The target is an RNA 2'-phosphotransferase from Paenibacillus, or possibly one domain of it, with this sequence: MDKKTELSLSKFISKVLRHEAKRFGLDQDEDNFVNLTQFIQVIRQEFTGSASIVDIQYLLTSSEKQGIKRFQIEGDKVRATYKHTWKKGKQLNDNFTNDEL

The site spans two helices and a neighboring strand and loop. The binder is a 122-residue nanobody that starts as: QVQLQESGGGLVQAGGSLRLSCAASGTLDNVVGEGWYRQAPGKERELVASILFFGNIYYADSVKGRFTISRDNAKNTVYLQMNSLKPEDTAVYYCAVHELDIYKNGEPKEYWGQGTQVTVSS

The two are predicted to dock like this:
């Protein structure tokens, strides 16, 4: 996967998980996790470039910003990482914006 | 299309070991991941271990260090090696494959095995 597509894909992944899960029919649990397989379906259907299942999984496991993993996979579920204002059961708002997409 | 056949369950004393196998027949296309789930009487089914198509591995906290998931691609088989078994591990164990269905616009599709009983006596 070339670097332009990789960057575009990682930005799209982040936008969906951080801001638009509901728009794409992804139900977040109380810890902001969505189902991994459904998430990958959404990315493959909605991303304008070419993205394989392997490419999406690689980015979900390897993408970092300033040494911090941008996403978390726990078995069959996935979420974006929130670094400053996340509190369990009480998300400060905002579309928490310290992480740019 | 895909059929999963589990084997290797049984009765074992606490501290013992079992190895579960899940052989898949048919074509596995667009696999997201494969996993072992378990369900004890009166409890909800829980994910025990999984392996993504890319190779990322997950274990539930209750089994870390005791269970190992692995895959043999040539045999199309996923294994769960269970060591240091405890009575709390008693459950029906199910293997599952999660994929995207190429014939239904990439919708999620799950295949499940029939389940194999693991009973750990104290």
């Amino acid at each position: 996967m070339d670097k332009k597509t990789e960057l575009s894909l990682s930005k799209f992944i982040s936008k969906v998980l951080r801001h638009e899960a509901k728009r794409f029919g992804l139900d977040q649990d109380e810890d902001n996790f969505v189902n991994l397989t459904q998430f990958i379906q959404v990315i493959r259907q909605e991303f304008t470039g070419s993205a394989s299942i392997v490419d999406i999984q690689y980015l979900l496991t390897s993408s970092e910003k300033q040494g911090i993993k941008r996403f978390q996979i726990e078995g069959d579920k996935v979420r974006a990482t929130y670094k400053h204002t996340w509190k369990k059961g009480k998300q400060l708002n905002d579309n928490f914006t310290n992480d740019e997409l | 299309q895909v059929q999963l056949q589990e084997s290797g369950g049984g009765l074992v004393q606490a501290g013992g070991s079992l190895r579960l196998s899940c052989a898949a027949s048919g074509t596995l296309d667009n696999v997201v991941g494969e996993g072992w789930y378990r369900q004890a009487p009166g409890k909800e089914r829980e994910l025990v271990a999984s392996i993504l198509f890319f190779g990322n591995i997950y274990y539930a906290d209750s089994v870390k260090g005791r269970f190992t998931i692995s895959r043999d691609n040539a045999k199309n088989t996923v294994y769960l090696q269970m060591n240091s078994l405890k009575p709390e591990d008693t459950a029906v164990y199910y293997c599952a494959v999660h994929e995207l269905d190429i014939y239904k616009n990439g919708e999620p599709k799950e295949y499940w095995g029939q389940g194999t009983q693991v009973t750990v006596s104290s």

Numbering runs sequentially along each chain, without an antibody scheme. All structures and effects on binding here are computed predictions, not measurements.

At the start, the binder's CDR3 lies along the target helix carrying Thr37, Gln41 and Gln45. CDR1 reaches between that helix and the one carrying Ile53 and Gln57. CDR2 covers this second helix and the strand, while framework residues meet the target's loop at Gly75 and Asp76. All mutations are in the binder.

In round 1, if the binder takes on Phe53Tyr, Gly106Tyr and Glu107Gln, its engagement with the target is predicted to be enhanced. Gly106 only grazed the target's Gln41, whereas Tyr106 lies against Gln41, Arg44 and Gln45, with a backbone hydrogen bond to Gln41 and a hydrogen bond to Arg44. The other mutated positions keep their contacts. That points to Tyr106, although this round cannot separate the effects. All three mutations carry forward.

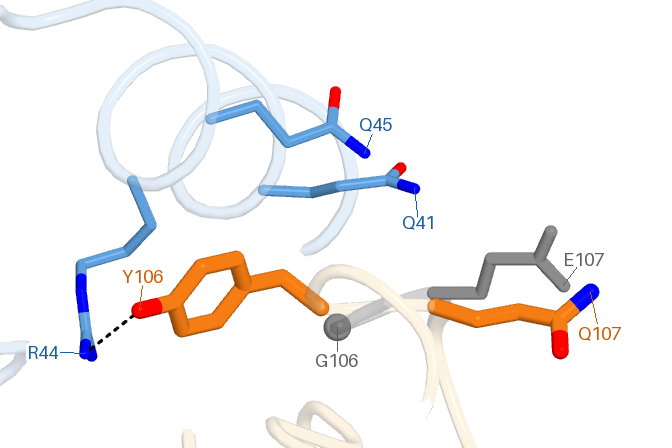
Gly106Tyr and Glu107Gln near target Gln41, Arg44 and Gln45, with old side chains gray, new ones orange and target residues blue. In every panel, a dashed line is a polar contact in that particular model; some don't hold up in repeat predictions, and the text doesn't count them.

Once Asn30Glu is made in round 2, the binder is expected to grip more tightly than the best design so far does. Glu30 keeps asparagine's contact with target Ile53 and adds a salt bridge to Arg44. The binder's Tyr106 gives up its hydrogen bond to that arginine, so the charge pair seems worth the trade. Glu30 stays.

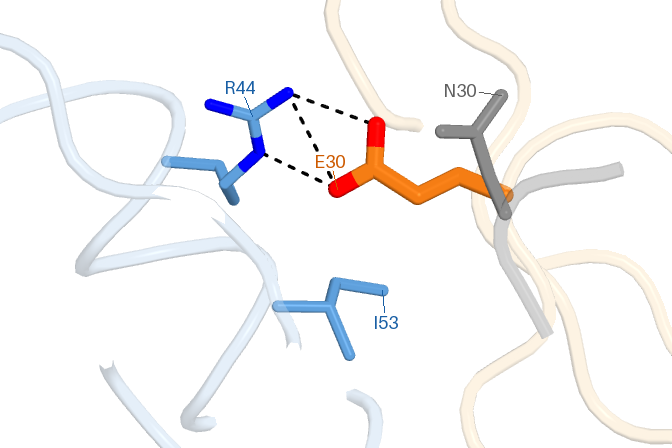
Asn30Glu with target Arg44 and Ile53.

Round 3 combines Tyr53Phe, Tyr58Val and Tyr106Gly, and against the best design so far it ranks far lower for predicted binding. These tyrosines touched the target at Val54, at Glu74 and Gly75, and at Arg44 and Gln45, respectively. No reliable bound structure emerges. Removing two large rings may cost too much packing, but no single mutation can be blamed, and the set is dropped.

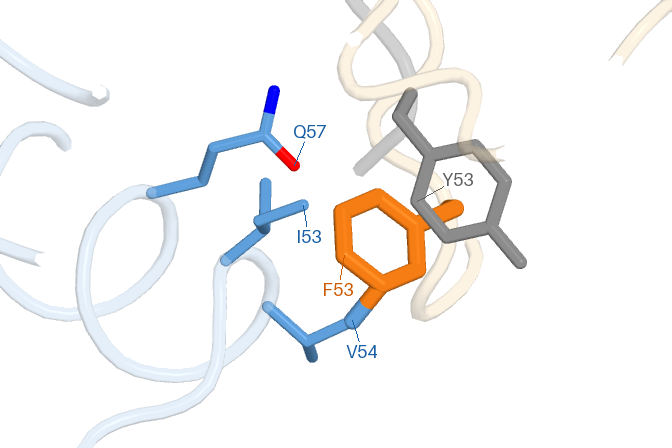
Tyr53Phe with target Ile53, Val54 and Gln57.

In round 4's Tyr106Leu variant, the binder's modelled hold is weaker. Leucine still meets target Arg44 and makes a backbone hydrogen bond to Gln41, but both it and the binder's Asn105 stop packing against Gln45. A flat ring probably covers these long polar side chains better than a branched group can. Tyr106 stays.

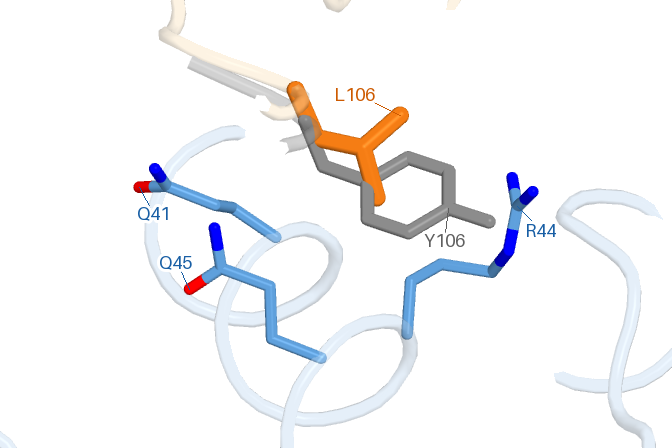
Tyr106Leu beside target Gln41, Arg44 and Gln45.

With Val32Pro, Tyr106Phe and Pro108Ser in round 5, predicted recognition of the target is far poorer. The complex is too uncertain to read new contacts from. Val32 made a backbone hydrogen bond to target Gln57, and proline, which restricts the backbone and lacks an amide hydrogen, could disrupt it. Serine might also lose Pro108's packing against target Thr37 and Gln41. The causes remain entangled, and none of the three is kept.

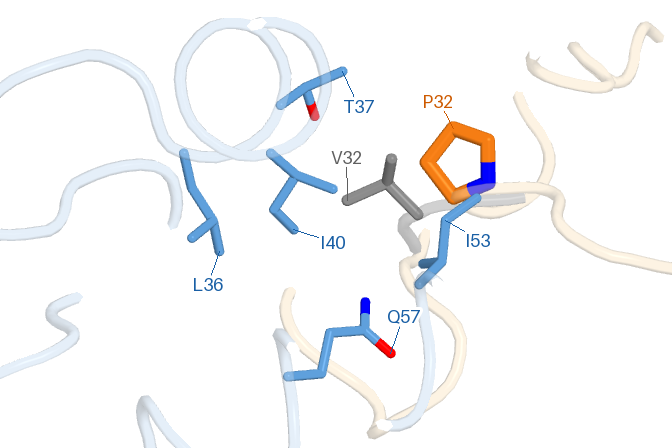
Val32Pro among target Leu36, Thr37, Ile40, Ile53 and Gln57.

If the binder takes on Asn105Asp, as in round 6, engagement is predicted to be impaired. Aspartate keeps the packing and backbone hydrogen bond with target Gln45 and even adds another hydrogen bond to it, so the contacts don't explain the loss. Partly burying a charge is one possible cost. Asn105 remains.

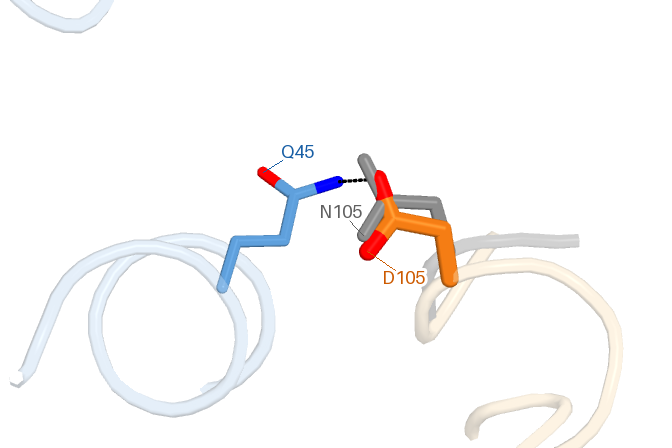
Asn105Asp next to target Gln45.

Once Tyr58Glu is made in round 7, the expected grip is much looser. The tyrosine rested on target Glu74 and Gly75, while glutamate touches only Gly75, and the binder's Tyr37 loses its hydrogen bond to Asp76. A negative charge near the target's acidic Glu74 and Asp76 is plausibly repelled. The mutation is discarded.

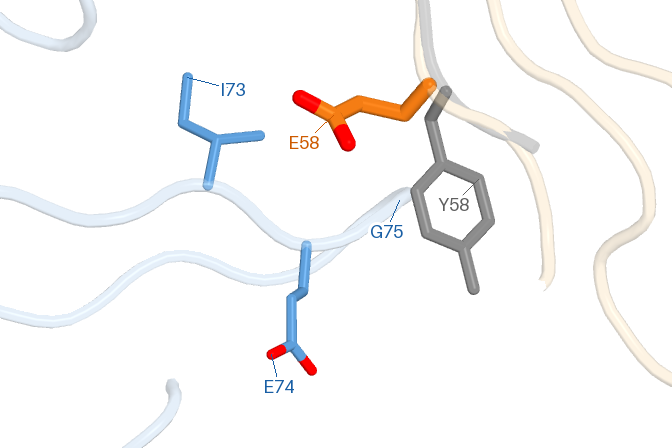
Tyr58Glu with target Ile73, Glu74 and Gly75.

Benchmarked against the best design so far, round 8's Glu30Phe variant ranks far lower for predicted binding. Phenylalanine still touches target Ile53 but cannot form the salt bridge to Arg44, and the binder's Val32 loses its backbone bond to Gln57. Binder Tyr106 regains its hydrogen bond to Arg44, apparently a poor replacement for the charge pair. Glu30 is retained.

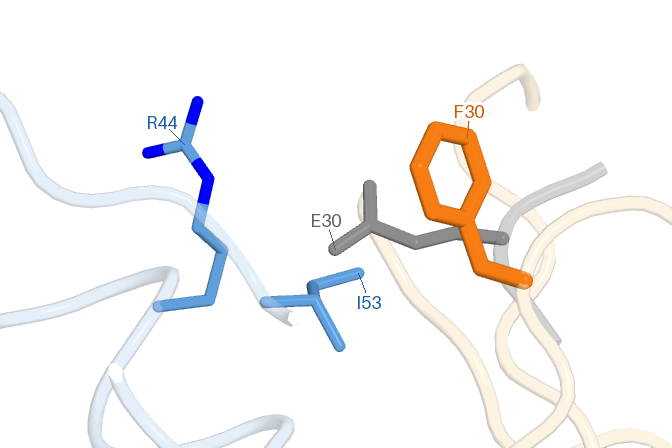
Glu30Phe with target Arg44 and Ile53.

In round 9's Gly33Leu variant, the computed hold is stronger. Glycine had no lasting contact with the target, whereas leucine reaches Asp76. Even a charged residue offers carbon atoms to pack against, and a side chain here may also make CDR1 less flexible. The gain comes despite binder Leu52 and Asn56 losing touch with target Leu36 and Thr61, respectively. Leu33 carries forward.

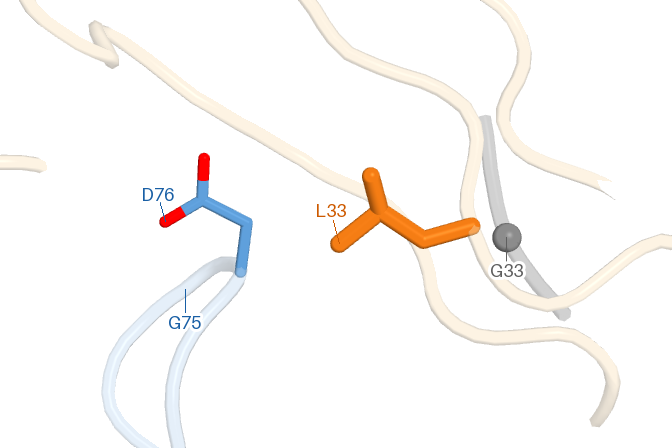
Gly33Leu beside target Gly75 and Asp76.

With Glu99Asp in round 10, predicted recognition is essentially intact. Either acid only brushes target Thr37, so shortening the side chain while keeping its charge probably disturbs little. The design keeps Glu99.

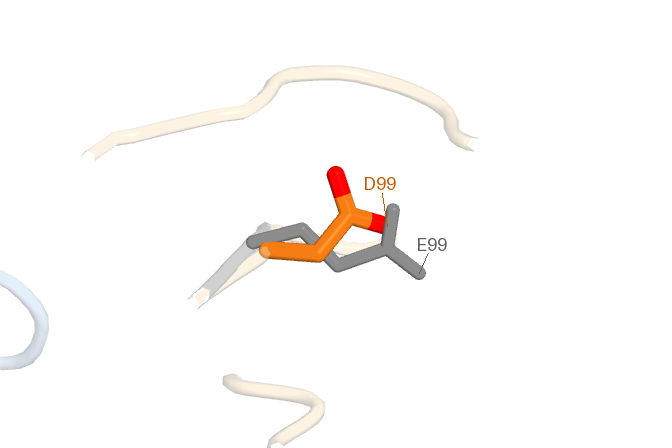
Glu99Asp, with no target residue close enough to draw.

If the binder takes on Val31Ile in round 11, engagement is expected to be preserved. Valine sits at the edge of contact with target Ile53, and isoleucine's extra carbon adds no firm packing. Val31 stays.

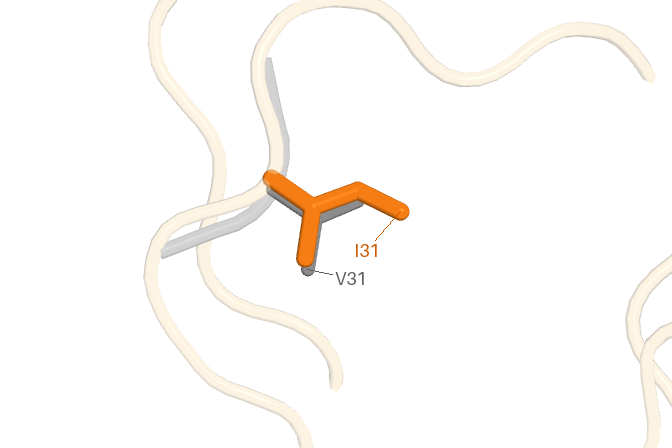
Val31Ile, with no target residue near enough to show.

Once Tyr58Val is made on its own in round 12, the binder is predicted to grip more loosely. Valine still contacts target Glu74 and Gly75, but presumably covers less of them than a ring, which can lie flat over the backbone exposed at a glycine. The milder penalty than with glutamate fits an added cost for negative charge. The binder keeps Tyr58.

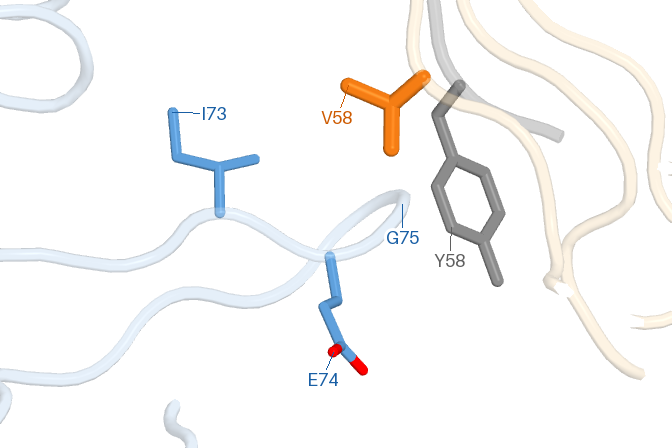
Tyr58Val with target Ile73, Glu74 and Gly75.

Compared with the best design so far, round 13's Phe54Tyr variant ranks about equally for predicted binding. Both rings lie against the target's Gln57 and Tyr58. Tyrosine loses contact with target Val54 and gains a backbone hydrogen bond to Gln57, perhaps an even exchange. It is not adopted.

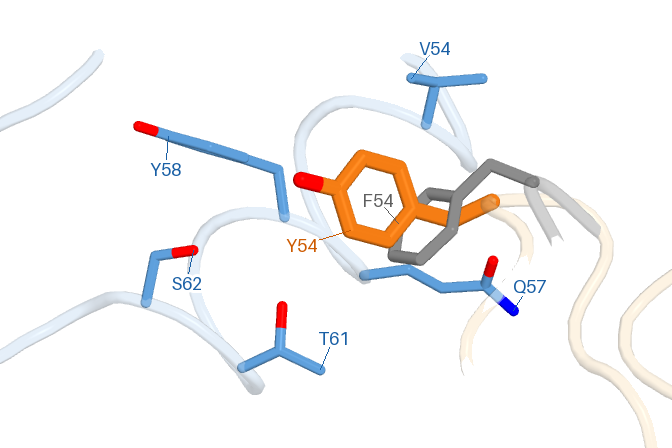
Phe54Tyr among target Val54, Gln57, Tyr58, Thr61 and Ser62.

In round 14's Tyr106Phe variant, the modelled hold is about unchanged. Phenylalanine keeps the packing against target Arg44 and Gln45 and also meets Gln41. Together with the leucine result, this suggests that the ring matters more than its hydroxyl. It also shifts suspicion in round 5 toward the other two mutations. Tyr106 remains.

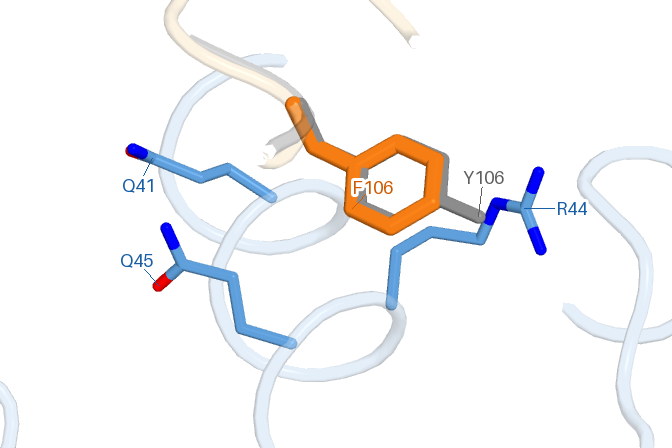
Tyr106Phe beside target Gln41, Arg44 and Gln45.

With Tyr53Phe alone in round 15, computed recognition is about the same. Phenylalanine stays on target Val54, loses Ile53 and makes a backbone hydrogen bond to Gln57. This hydroxyl also looks dispensable, so binder position 53 probably did not drive rounds 1 or 3. Tyr53 is left in place.

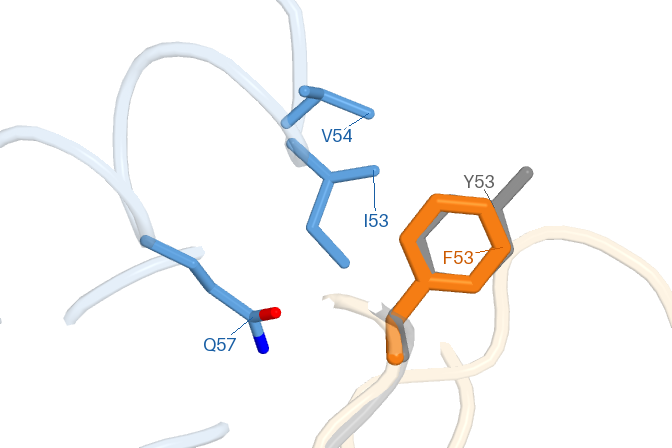
Tyr53Phe near target Ile53, Val54 and Gln57.

If the binder takes on Ser50Tyr in round 16, engagement is predicted to be severely impaired. Serine hardly reached target Gly75, while tyrosine presses against it and hydrogen bonds to its backbone. However, the binder's Leu33 and Tyr37 lose their contacts with Asp76, and its Leu52 leaves Ile73. The bulky ring seems to wedge this part of the interface open. Ser50 stays.

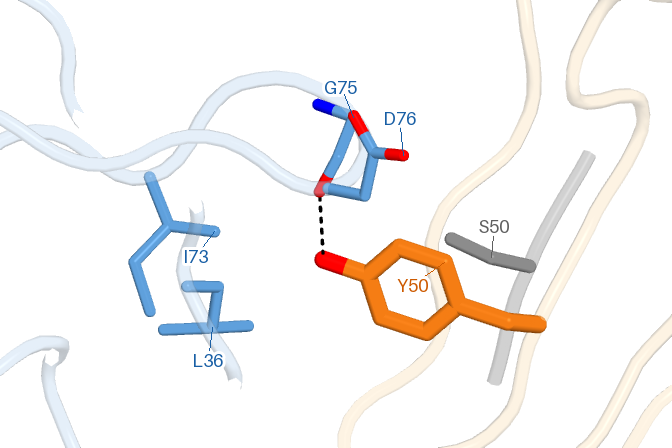
Ser50Tyr with target Leu36, Ile73, Gly75 and Asp76.

Once Leu100Trp is made in round 17, the expected grip is far looser. Leucine nestled against target Thr37, Ile40 and Gln41, and the tryptophan variant cannot be placed on the target with confidence. The indole may be too large for that spot, though there are no new contacts to confirm it. Leu100 is kept.

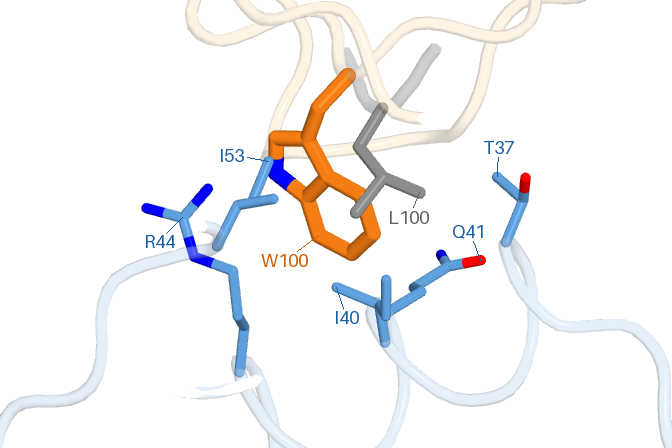
Leu100Trp among target Thr37, Ile40, Gln41, Arg44 and Ile53.

Benchmarked against the best design so far, round 18's Phe54Leu variant ranks higher for predicted binding. Leucine keeps contact with the target's Gln57 and Tyr58, lets go of Val54 and gains a backbone hydrogen bond to Gln57. Binder Tyr53 gains one too. Tyrosine at position 54 made the same contacts as leucine without benefit, so those alone don't explain the gain. The smaller side chain may let CDR2 settle more comfortably against the helix. Leu54 is adopted.

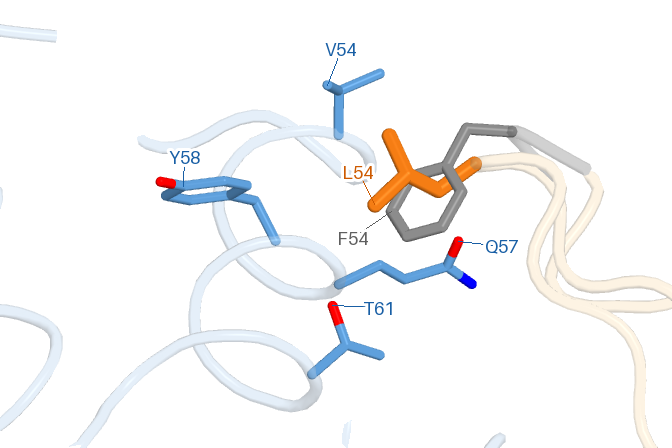
Phe54Leu with target Val54, Gln57, Tyr58 and Thr61.

The best design overall carries Asn30Glu, Gly33Leu, Phe53Tyr, Phe54Leu, Gly106Tyr and Glu107Gln. It is predicted to bind far better than the start, with a confidently modelled interface, and its sequence is: QVQLQESGGGLVQAGGSLRLSCAASGTLDEVVLEGWYRQAPGKERELVASILYLGNIYYADSVKGRFTISRDNAKNTVYLQMNSLKPEDTAVYYCAVHELDIYKNYQPKEYWGQGTQVTVSS

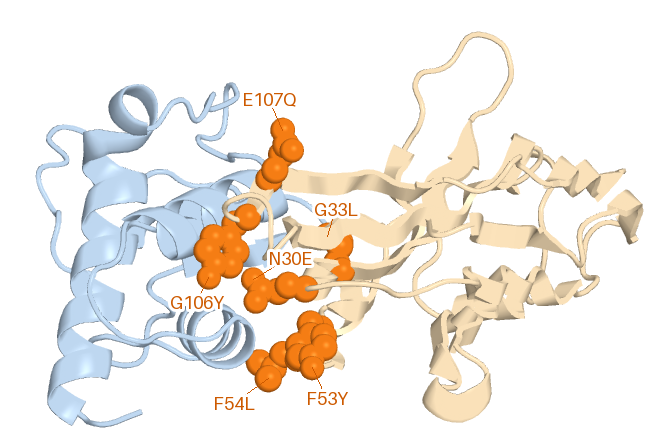
The final complex, with the target pale blue, the binder pale orange and side chains that differ from the start as orange spheres.

Along the target's Arg44 helix, the predictions favor glutamate at binder position 30 for a salt bridge, an aromatic ring at 106, neutral asparagine over aspartate at 105, and leucine over tryptophan at 100. On the second helix, they favor backbone hydrogen bonds to target Gln57 from binder positions 32, 53 and 54, with tyrosine or phenylalanine at 53 and leucine at 54. Around the target's acidic Glu74 to Asp76 stretch, they favor a binder with tyrosine at 58, leucine at 33 and a small residue at 50, leaving its Tyr37 able to hydrogen bond to Asp76.

Conservative mutations at binder positions 31 and 99 make little predicted difference. The changes to avoid are losing the acid at 30, removing the ring at 58 or 106, adding negative charge at 58 or 105, and putting a large aromatic at 50 or 100.